# Antibody substitutions against a secretion system C-terminal sorting domain-containing protein

The target is a secretion system C-terminal sorting domain-containing protein from unclassified Ignavibacteria.

Target sequence: MNLTKNTDTNHLVPTEFYLCQNYPNPFNEKTIIKFCVAYKTKVKLEVFNSEGKMIKTLLDEEKEAGTYEVNWNIKNLPKGDYFYQLKAGNFISRKKLTIIK

Starting Fv, numbered sequentially along each chain: VH: EVQLVESGGGLVQPGGSLRLSCAASGFTSSSRIVHWVRQAPGKGLEWVGWIDPEDGTTNYADSVKGRFTISADTSKNTAYLQMNSLRAEDTAVYYCARAPDPDEDGPYWEGLFHYWGQGTLVTVSS VL: DIQMTQSPSSLSASVGDRVTITCRASQDIYRELAWYQQKPGKAPKLLIYSASKLQSGVPSRFSGSGSGTDFTLTISSLQPEDFATYYCQQYFGDYVTFGQGTKVEIK

A model of the two together, with the target as the first chain:
């Protein structure tokens, strides 16, 4: 898992929390999940199966305000629909992703 | 045996305060978000707010924001609803509710209420 | 805020009737919709989740359908124990909201 703070845009601090749709989607091996943090808080990014059971934690740490990316390389997961969720303070957002291979 | 039990309801005058408790037992995890939901007599269900016991974060409906505070004591598996500046329209049965633990049969989605307490009545009347 | 609008507010039906209740969300909530049954003096009971998935122990005469903004609960053959109030509920965002409820009464 790769986590990159975007240093080129660090002086442009987001005013809102936001979870982006992963790209590419659908995907077969790799995808990128982007999100925005409006103020310093604990951030958790988790992946769930179609029944809501957590299968992977991609990020669990405190983050300053900023824009972030998480690279996710899947290993040994069946194709199908999955969900990823950002919890940042009391902000909770969930989106669907699809594995095709 | 899995249970949620509310307590602390009663009669209170307008402008008064009351603290409700939601005691959880039989769960393997105290980390699931606990929600409060109320129902005025003869009316529908209204979400009040939630607390994440893991990190103490909370969220509230606009109708109670600034007057109600949700807290938790994980050592007692108990969540609390502190109600201040009570109004007649706060009269309701108050429920707590949560999703199942990961080691139970699904569904596991946060905000999906498989478990409810039996409720505690709060009456705000002069 | 995501508003949930149920229809009808009440209905009268006979045992054996097919009953249909609708719920509309003010924005796209995908399939993150639940249905609850509540009898007088009792807490609500979860019937349907993910718009169409039947909770364990719920009779197969209950079914749900829909996605996006429009959702339906159907009772295929109403039984005496089904006279109750039914609520839809979204769990899409970082809060939940309920529909206003539909009271199903014996004719």

All structures and binding changes here are computational predictions, not experimental observations.

## Round 1: VH Y to Q at position 108, VH W to E at 109, VL D to W at 94

In CDR-H3, Y108 pairs backbones with target E51 and rests against G52 and K53, while W109 lies against target F48, E51, G52, F83 and R94. VL D94 touches target I92.

Together, the substitutions are a probable large impairment. No reliable pose emerges. Losing two aromatic rings plausibly hurts, but the three effects cannot be separated.

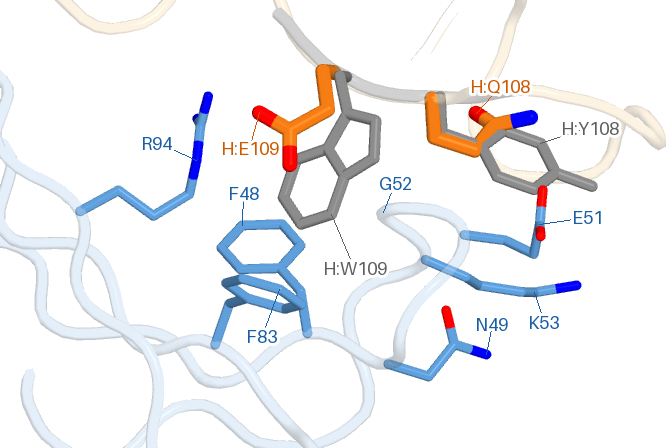
VH Y108 to Q and W109 to E, overlaid on the earlier pose near target F48, E51, F83 and R94, with old side chains gray, new ones orange and target residues blue. In every panel, a dashed line is a polar contact in that particular model; the text goes by what most predictions agree on, which may be fewer bonds.

## Round 2: VL E to L at position 32

E32, in CDR-L1, forms a salt bridge with target R94.

After the substitution, the binder is expected to bind as before, so the working design stands. L32 meets target F83, VL Y30 gains target F83 and K96, and VL Y49 loses a hydrogen bond. Hydrophobic contact apparently offsets the polar losses.

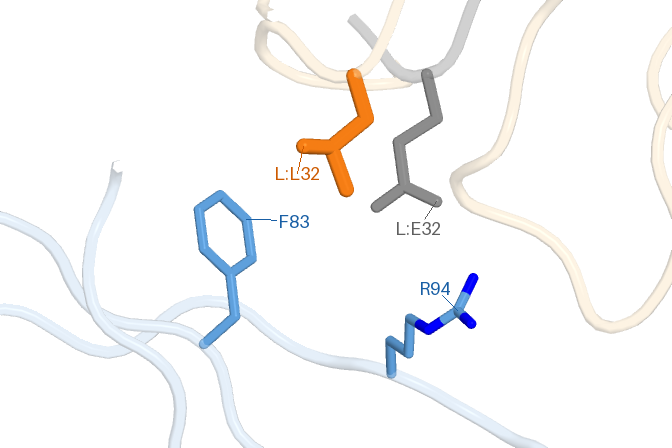
VL E32 to L beside target F83 and R94.

## Round 3: VL G to Q at position 93

G93, in CDR-L3, grazes target I92.

Carrying glutamine, the binder is predicted to be much weaker than the working design. Its placement becomes uncertain. The loop may need glycine's small size or backbone freedom.

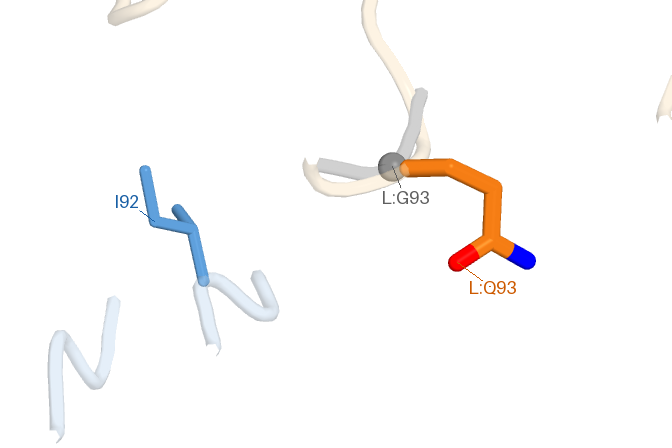
VL G93 to Q near target I92.

## Round 4: VL Y to K at position 49

Framework residue Y49 hydrogen-bonds to target E51.

Lysine makes this a far poorer predicted binder, with no dependable pose. Although it could pair with glutamate, a flexible charged chain may be no replacement for the ring.

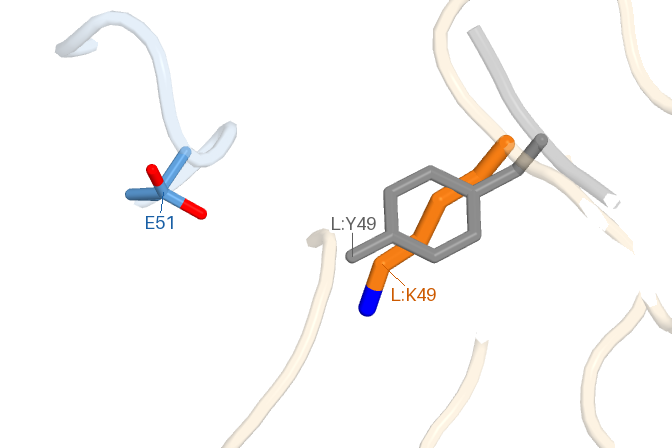
VL Y49 to K near target E51.

## Round 5: VH W to Q at position 50, P to Y at 107, Y to V at 108

W50, in CDR-H2, rests on target N90 and I92. P107 brushes target E51, and Y108 contacts target E51 through K53.

Placed in the working design, the trio shifts predicted binding sharply for the worse. The complex is left unresolved. As in round 1, two contacting aromatics disappear, but no single culprit is isolated.

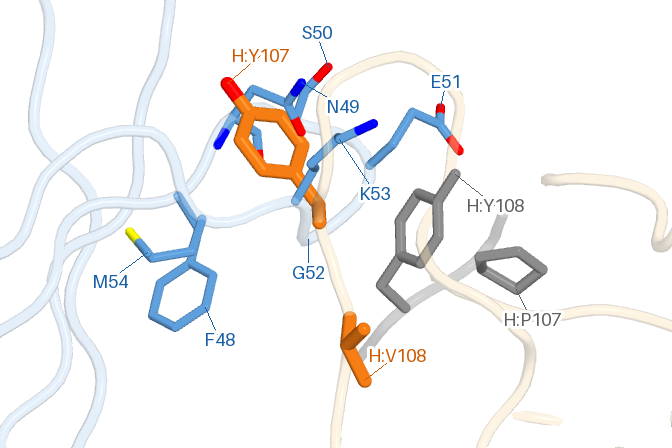
VH P107 to Y and Y108 to V, overlaid on the earlier pose near target F48 through M54.

## Round 6: VH T to P at position 58

T58, in CDR-H2, makes a backbone hydrogen bond to target N90.

Proline is a probable severe impairment, leaving no trustworthy pose. It lacks an amide hydrogen and restricts the backbone, which may distort this stretch.

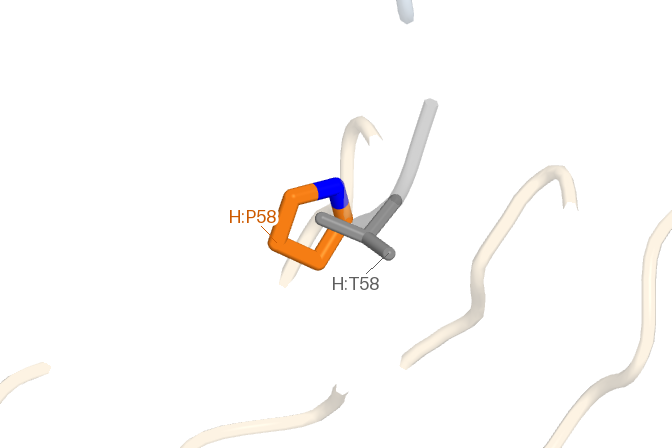
VH T58 to P, with no target residue close enough to draw.

## Round 7: VH W to F at position 50, VL Y to W at 49, VL F to D at 92

VH W50 contacts target N90 and I92, VL Y49 bonds to target E51, and VL F92 skims target R94.

After these substitutions, the binder is predicted to bind about as before, and none is kept. F50 only grazes target I92, W49 lies against target E51, and D92 stays marginal. Keeping rings at 49 and 50 may explain the tolerance. VH T58 loses its hydrogen bond, suggesting that proline disrupted more than that bond.

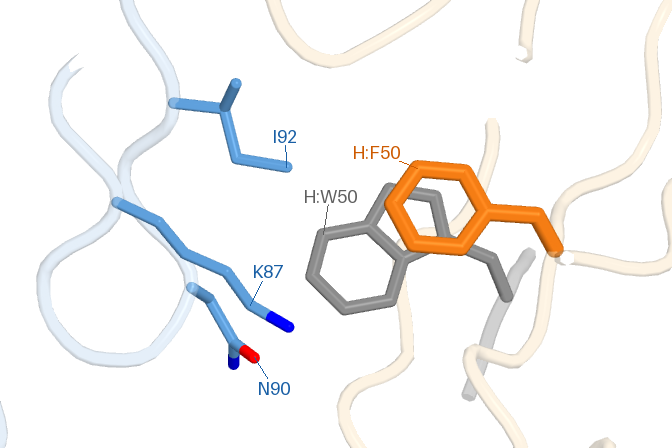
VH W50 to F near target K87, N90 and I92.

## Round 8: VL D to S at position 94

D94, in CDR-L3, sits against target I92.

Carrying serine, the binder is expected to be much stronger, and it becomes the working design. S94 hydrogen-bonds to the backbone of target N90 and I92. A neutral hydrogen-bond donor likely suits this spot better than a carboxylate beside a hydrophobic side chain.

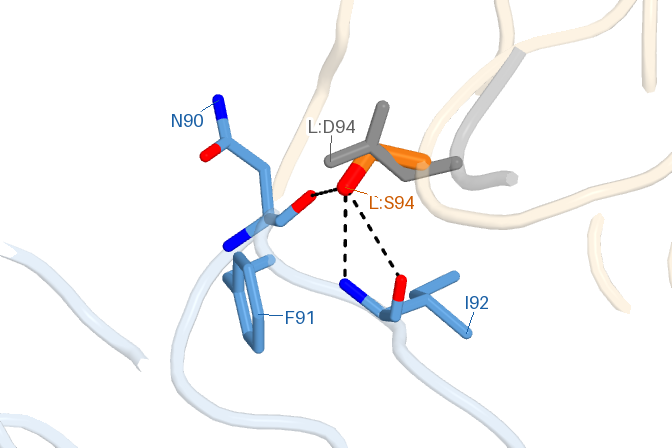
VL D94 to S beside target N90, F91 and I92.

## Round 9: VH S to L at position 29, VH S to N at 31, VL S to N at 94

The two CDR-H1 serines have no stable target contact, while VL S94 bonds to the backbone of target N90 and I92.

Relative to the working design, this is a far poorer predicted binder. No credible pose remains, and the earlier contacts cannot identify the responsible substitution.

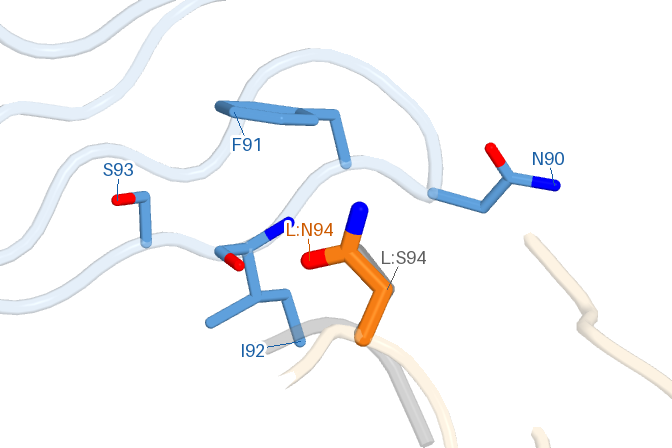
VL S94 to N, overlaid on the earlier pose near target N90 through S93.

## Round 10: VL F to L at position 92

F92, in CDR-L3, has no lasting target contact in the working design.

Leucine shifts predicted binding unfavorably and is not kept. It just reaches target R94, which does not explain the decline.

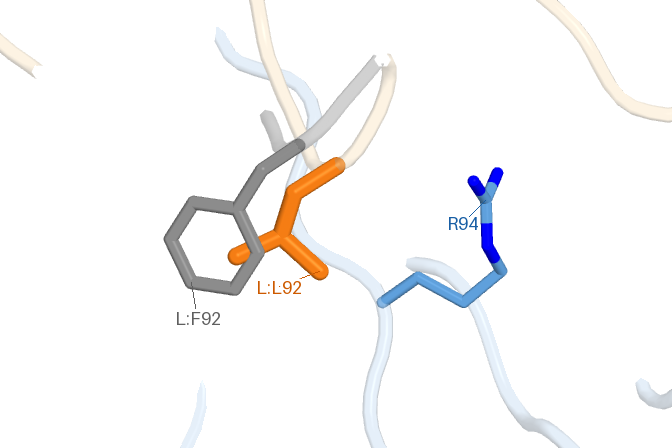
VL F92 to L near target R94.

## Round 11: VH I to R at position 33

I33, in CDR-H1, lightly touches target K87 and I92.

Arginine is a probable major impairment, with no settled pose. It may crowd the site and repel target K87.

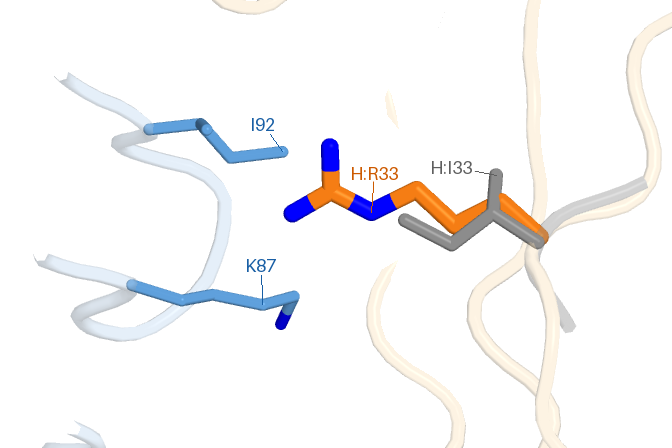
VH I33 to R, overlaid on the earlier pose near target K87 and I92.

## Round 12: VH P to G at position 107, VL E to L at 32, VL F to L at 92

VH P107 brushes target E51, VL E32 pairs with target R94, and VL F92 makes no regular contact.

After these substitutions, the binder is predicted to bind more tightly, and all three enter the working design. G107 skims target F48 and G52 through M54, L32 lies against target F83 and R94, and L92 pairs backbones with R94. Separately, L32 was neutral and L92 unfavorable, so the gain may come from glycine's flexibility or from the combination.

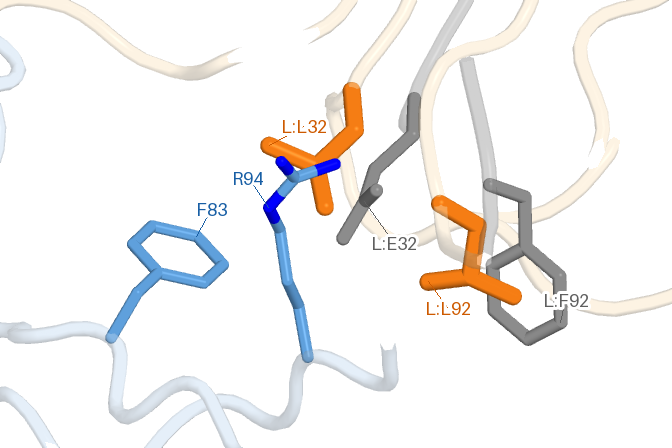
VL E32 to L and F92 to L beside target F83 and R94.

## Round 13: VL Y to W at position 91

Y91, in CDR-L3, makes a backbone hydrogen bond to target R94.

Carrying tryptophan, the binder is predicted to be stronger, and the substitution is kept. W91 retains the bond and presses against target I92 and R94, so the larger ring likely covers more nonpolar surface. VH W109 also gains a backbone bond with target G52.

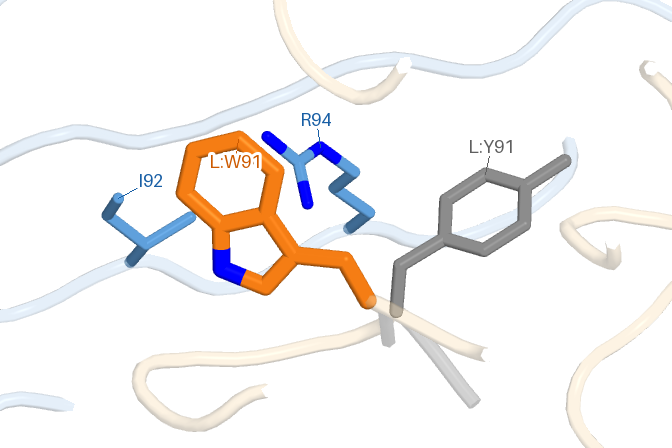
VL Y91 to W beside target I92 and R94.

## Round 14: VL K to Y at position 53

VL K53, in CDR-L2, initially formed a salt bridge with target E51 but now only grazes it and target S50.

Tyrosine makes a better predicted binder and joins the working design. It hydrogen-bonds to target S50 and rests on S50 and E51, while VH Y108 gains a hydrogen bond to E51. A ring with a hydroxyl seems to fit this loop better than a loosely engaged charge.

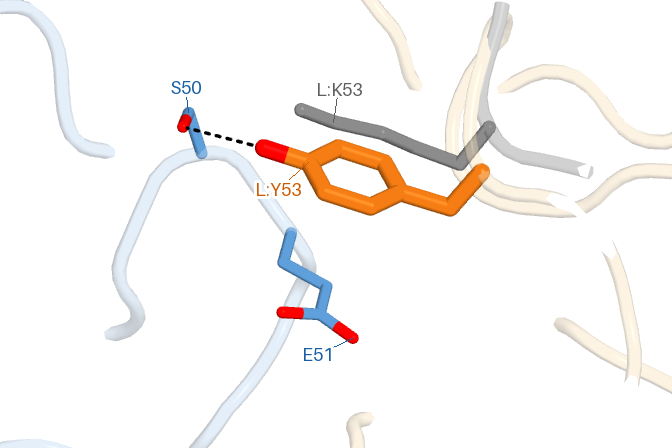
VL K53 to Y beside target S50 and E51.

## Round 15: VH D to W at position 52

D52, in CDR-H2, lies against target K87 and forms a salt bridge with it.

Tryptophan shifts predicted binding unfavorably and is dropped. It contacts target K44 and K87, but the salt bridge goes, as does VH W50's contact with K87. Bulk apparently cannot replace charge pairing here.

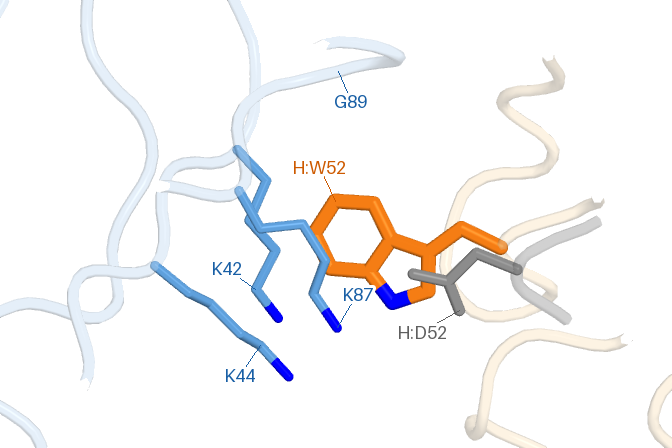
VH D52 to W near target K42, K44, K87 and G89.

## Round 16: VL S to N at position 94

S94 bonds to the backbone of target N90 and I92.

Asparagine is a probable wash, so serine stays. N94 keeps a hydrogen bond to the target I92 backbone, consistent with a neutral donor sufficing. This points to the VH substitutions or the combination in round 9, though the background has since changed.

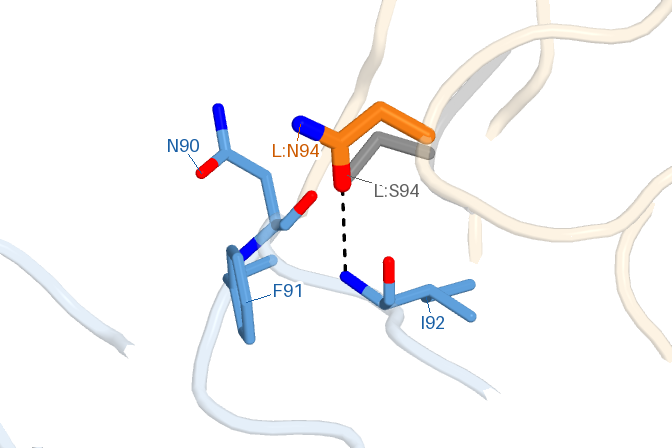
VL S94 to N beside target N90, F91 and I92.

## What the target wants from a binder

The best design comes from round 14 and is predicted to bind far better than the start. It carries VH G107 and VL L32, Y53, W91, L92 and S94.

Final sequence: VH: EVQLVESGGGLVQPGGSLRLSCAASGFTSSSRIVHWVRQAPGKGLEWVGWIDPEDGTTNYADSVKGRFTISADTSKNTAYLQMNSLRAEDTAVYYCARAPDPDEDGGYWEGLFHYWGQGTLVTVSS VL: DIQMTQSPSSLSASVGDRVTITCRASQDIYRLLAWYQQKPGKAPKLLIYSASYLQSGVPSRFSGSGSGTDFTLTISSLQPEDFATYYCQQWLGSYVTFGQGTKVEIK

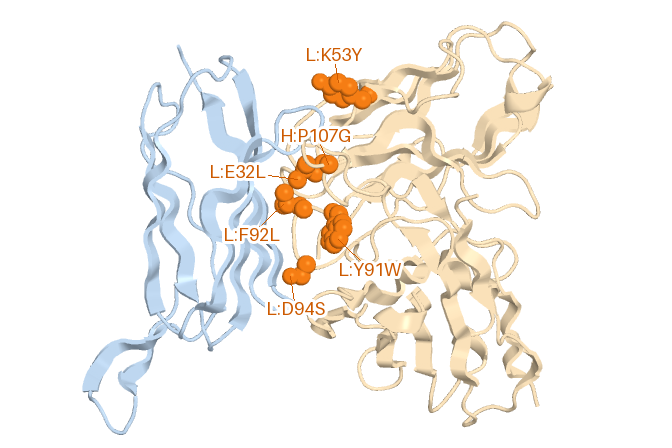
The final complex, with the target pale blue, the binder pale orange and side chains that differ from the start as orange spheres.

The predictions favor acidic side chains opposite the target's lysines: VH D52 and D55 at K87, and VH E54 at K44. They favor aromatics at VH 108, VL 49 and VL 53 around the target's S50 to K53 loop. VH W109 and VL L32 cover target F83 and R94, with VH G107 and VL L92 supported only as part of a set with L32. Target I92 suits large rings at VH 50 and VL 91, and its backbone suits a small, neutral hydrogen-bond donor at VL 94.

The predictions disfavor stripping aromatics from the interface, as well as arginine at VH 33, tryptophan at VH 52, proline at VH 58, lysine at VL 49, glutamine at VL 93 and aspartate at VL 94.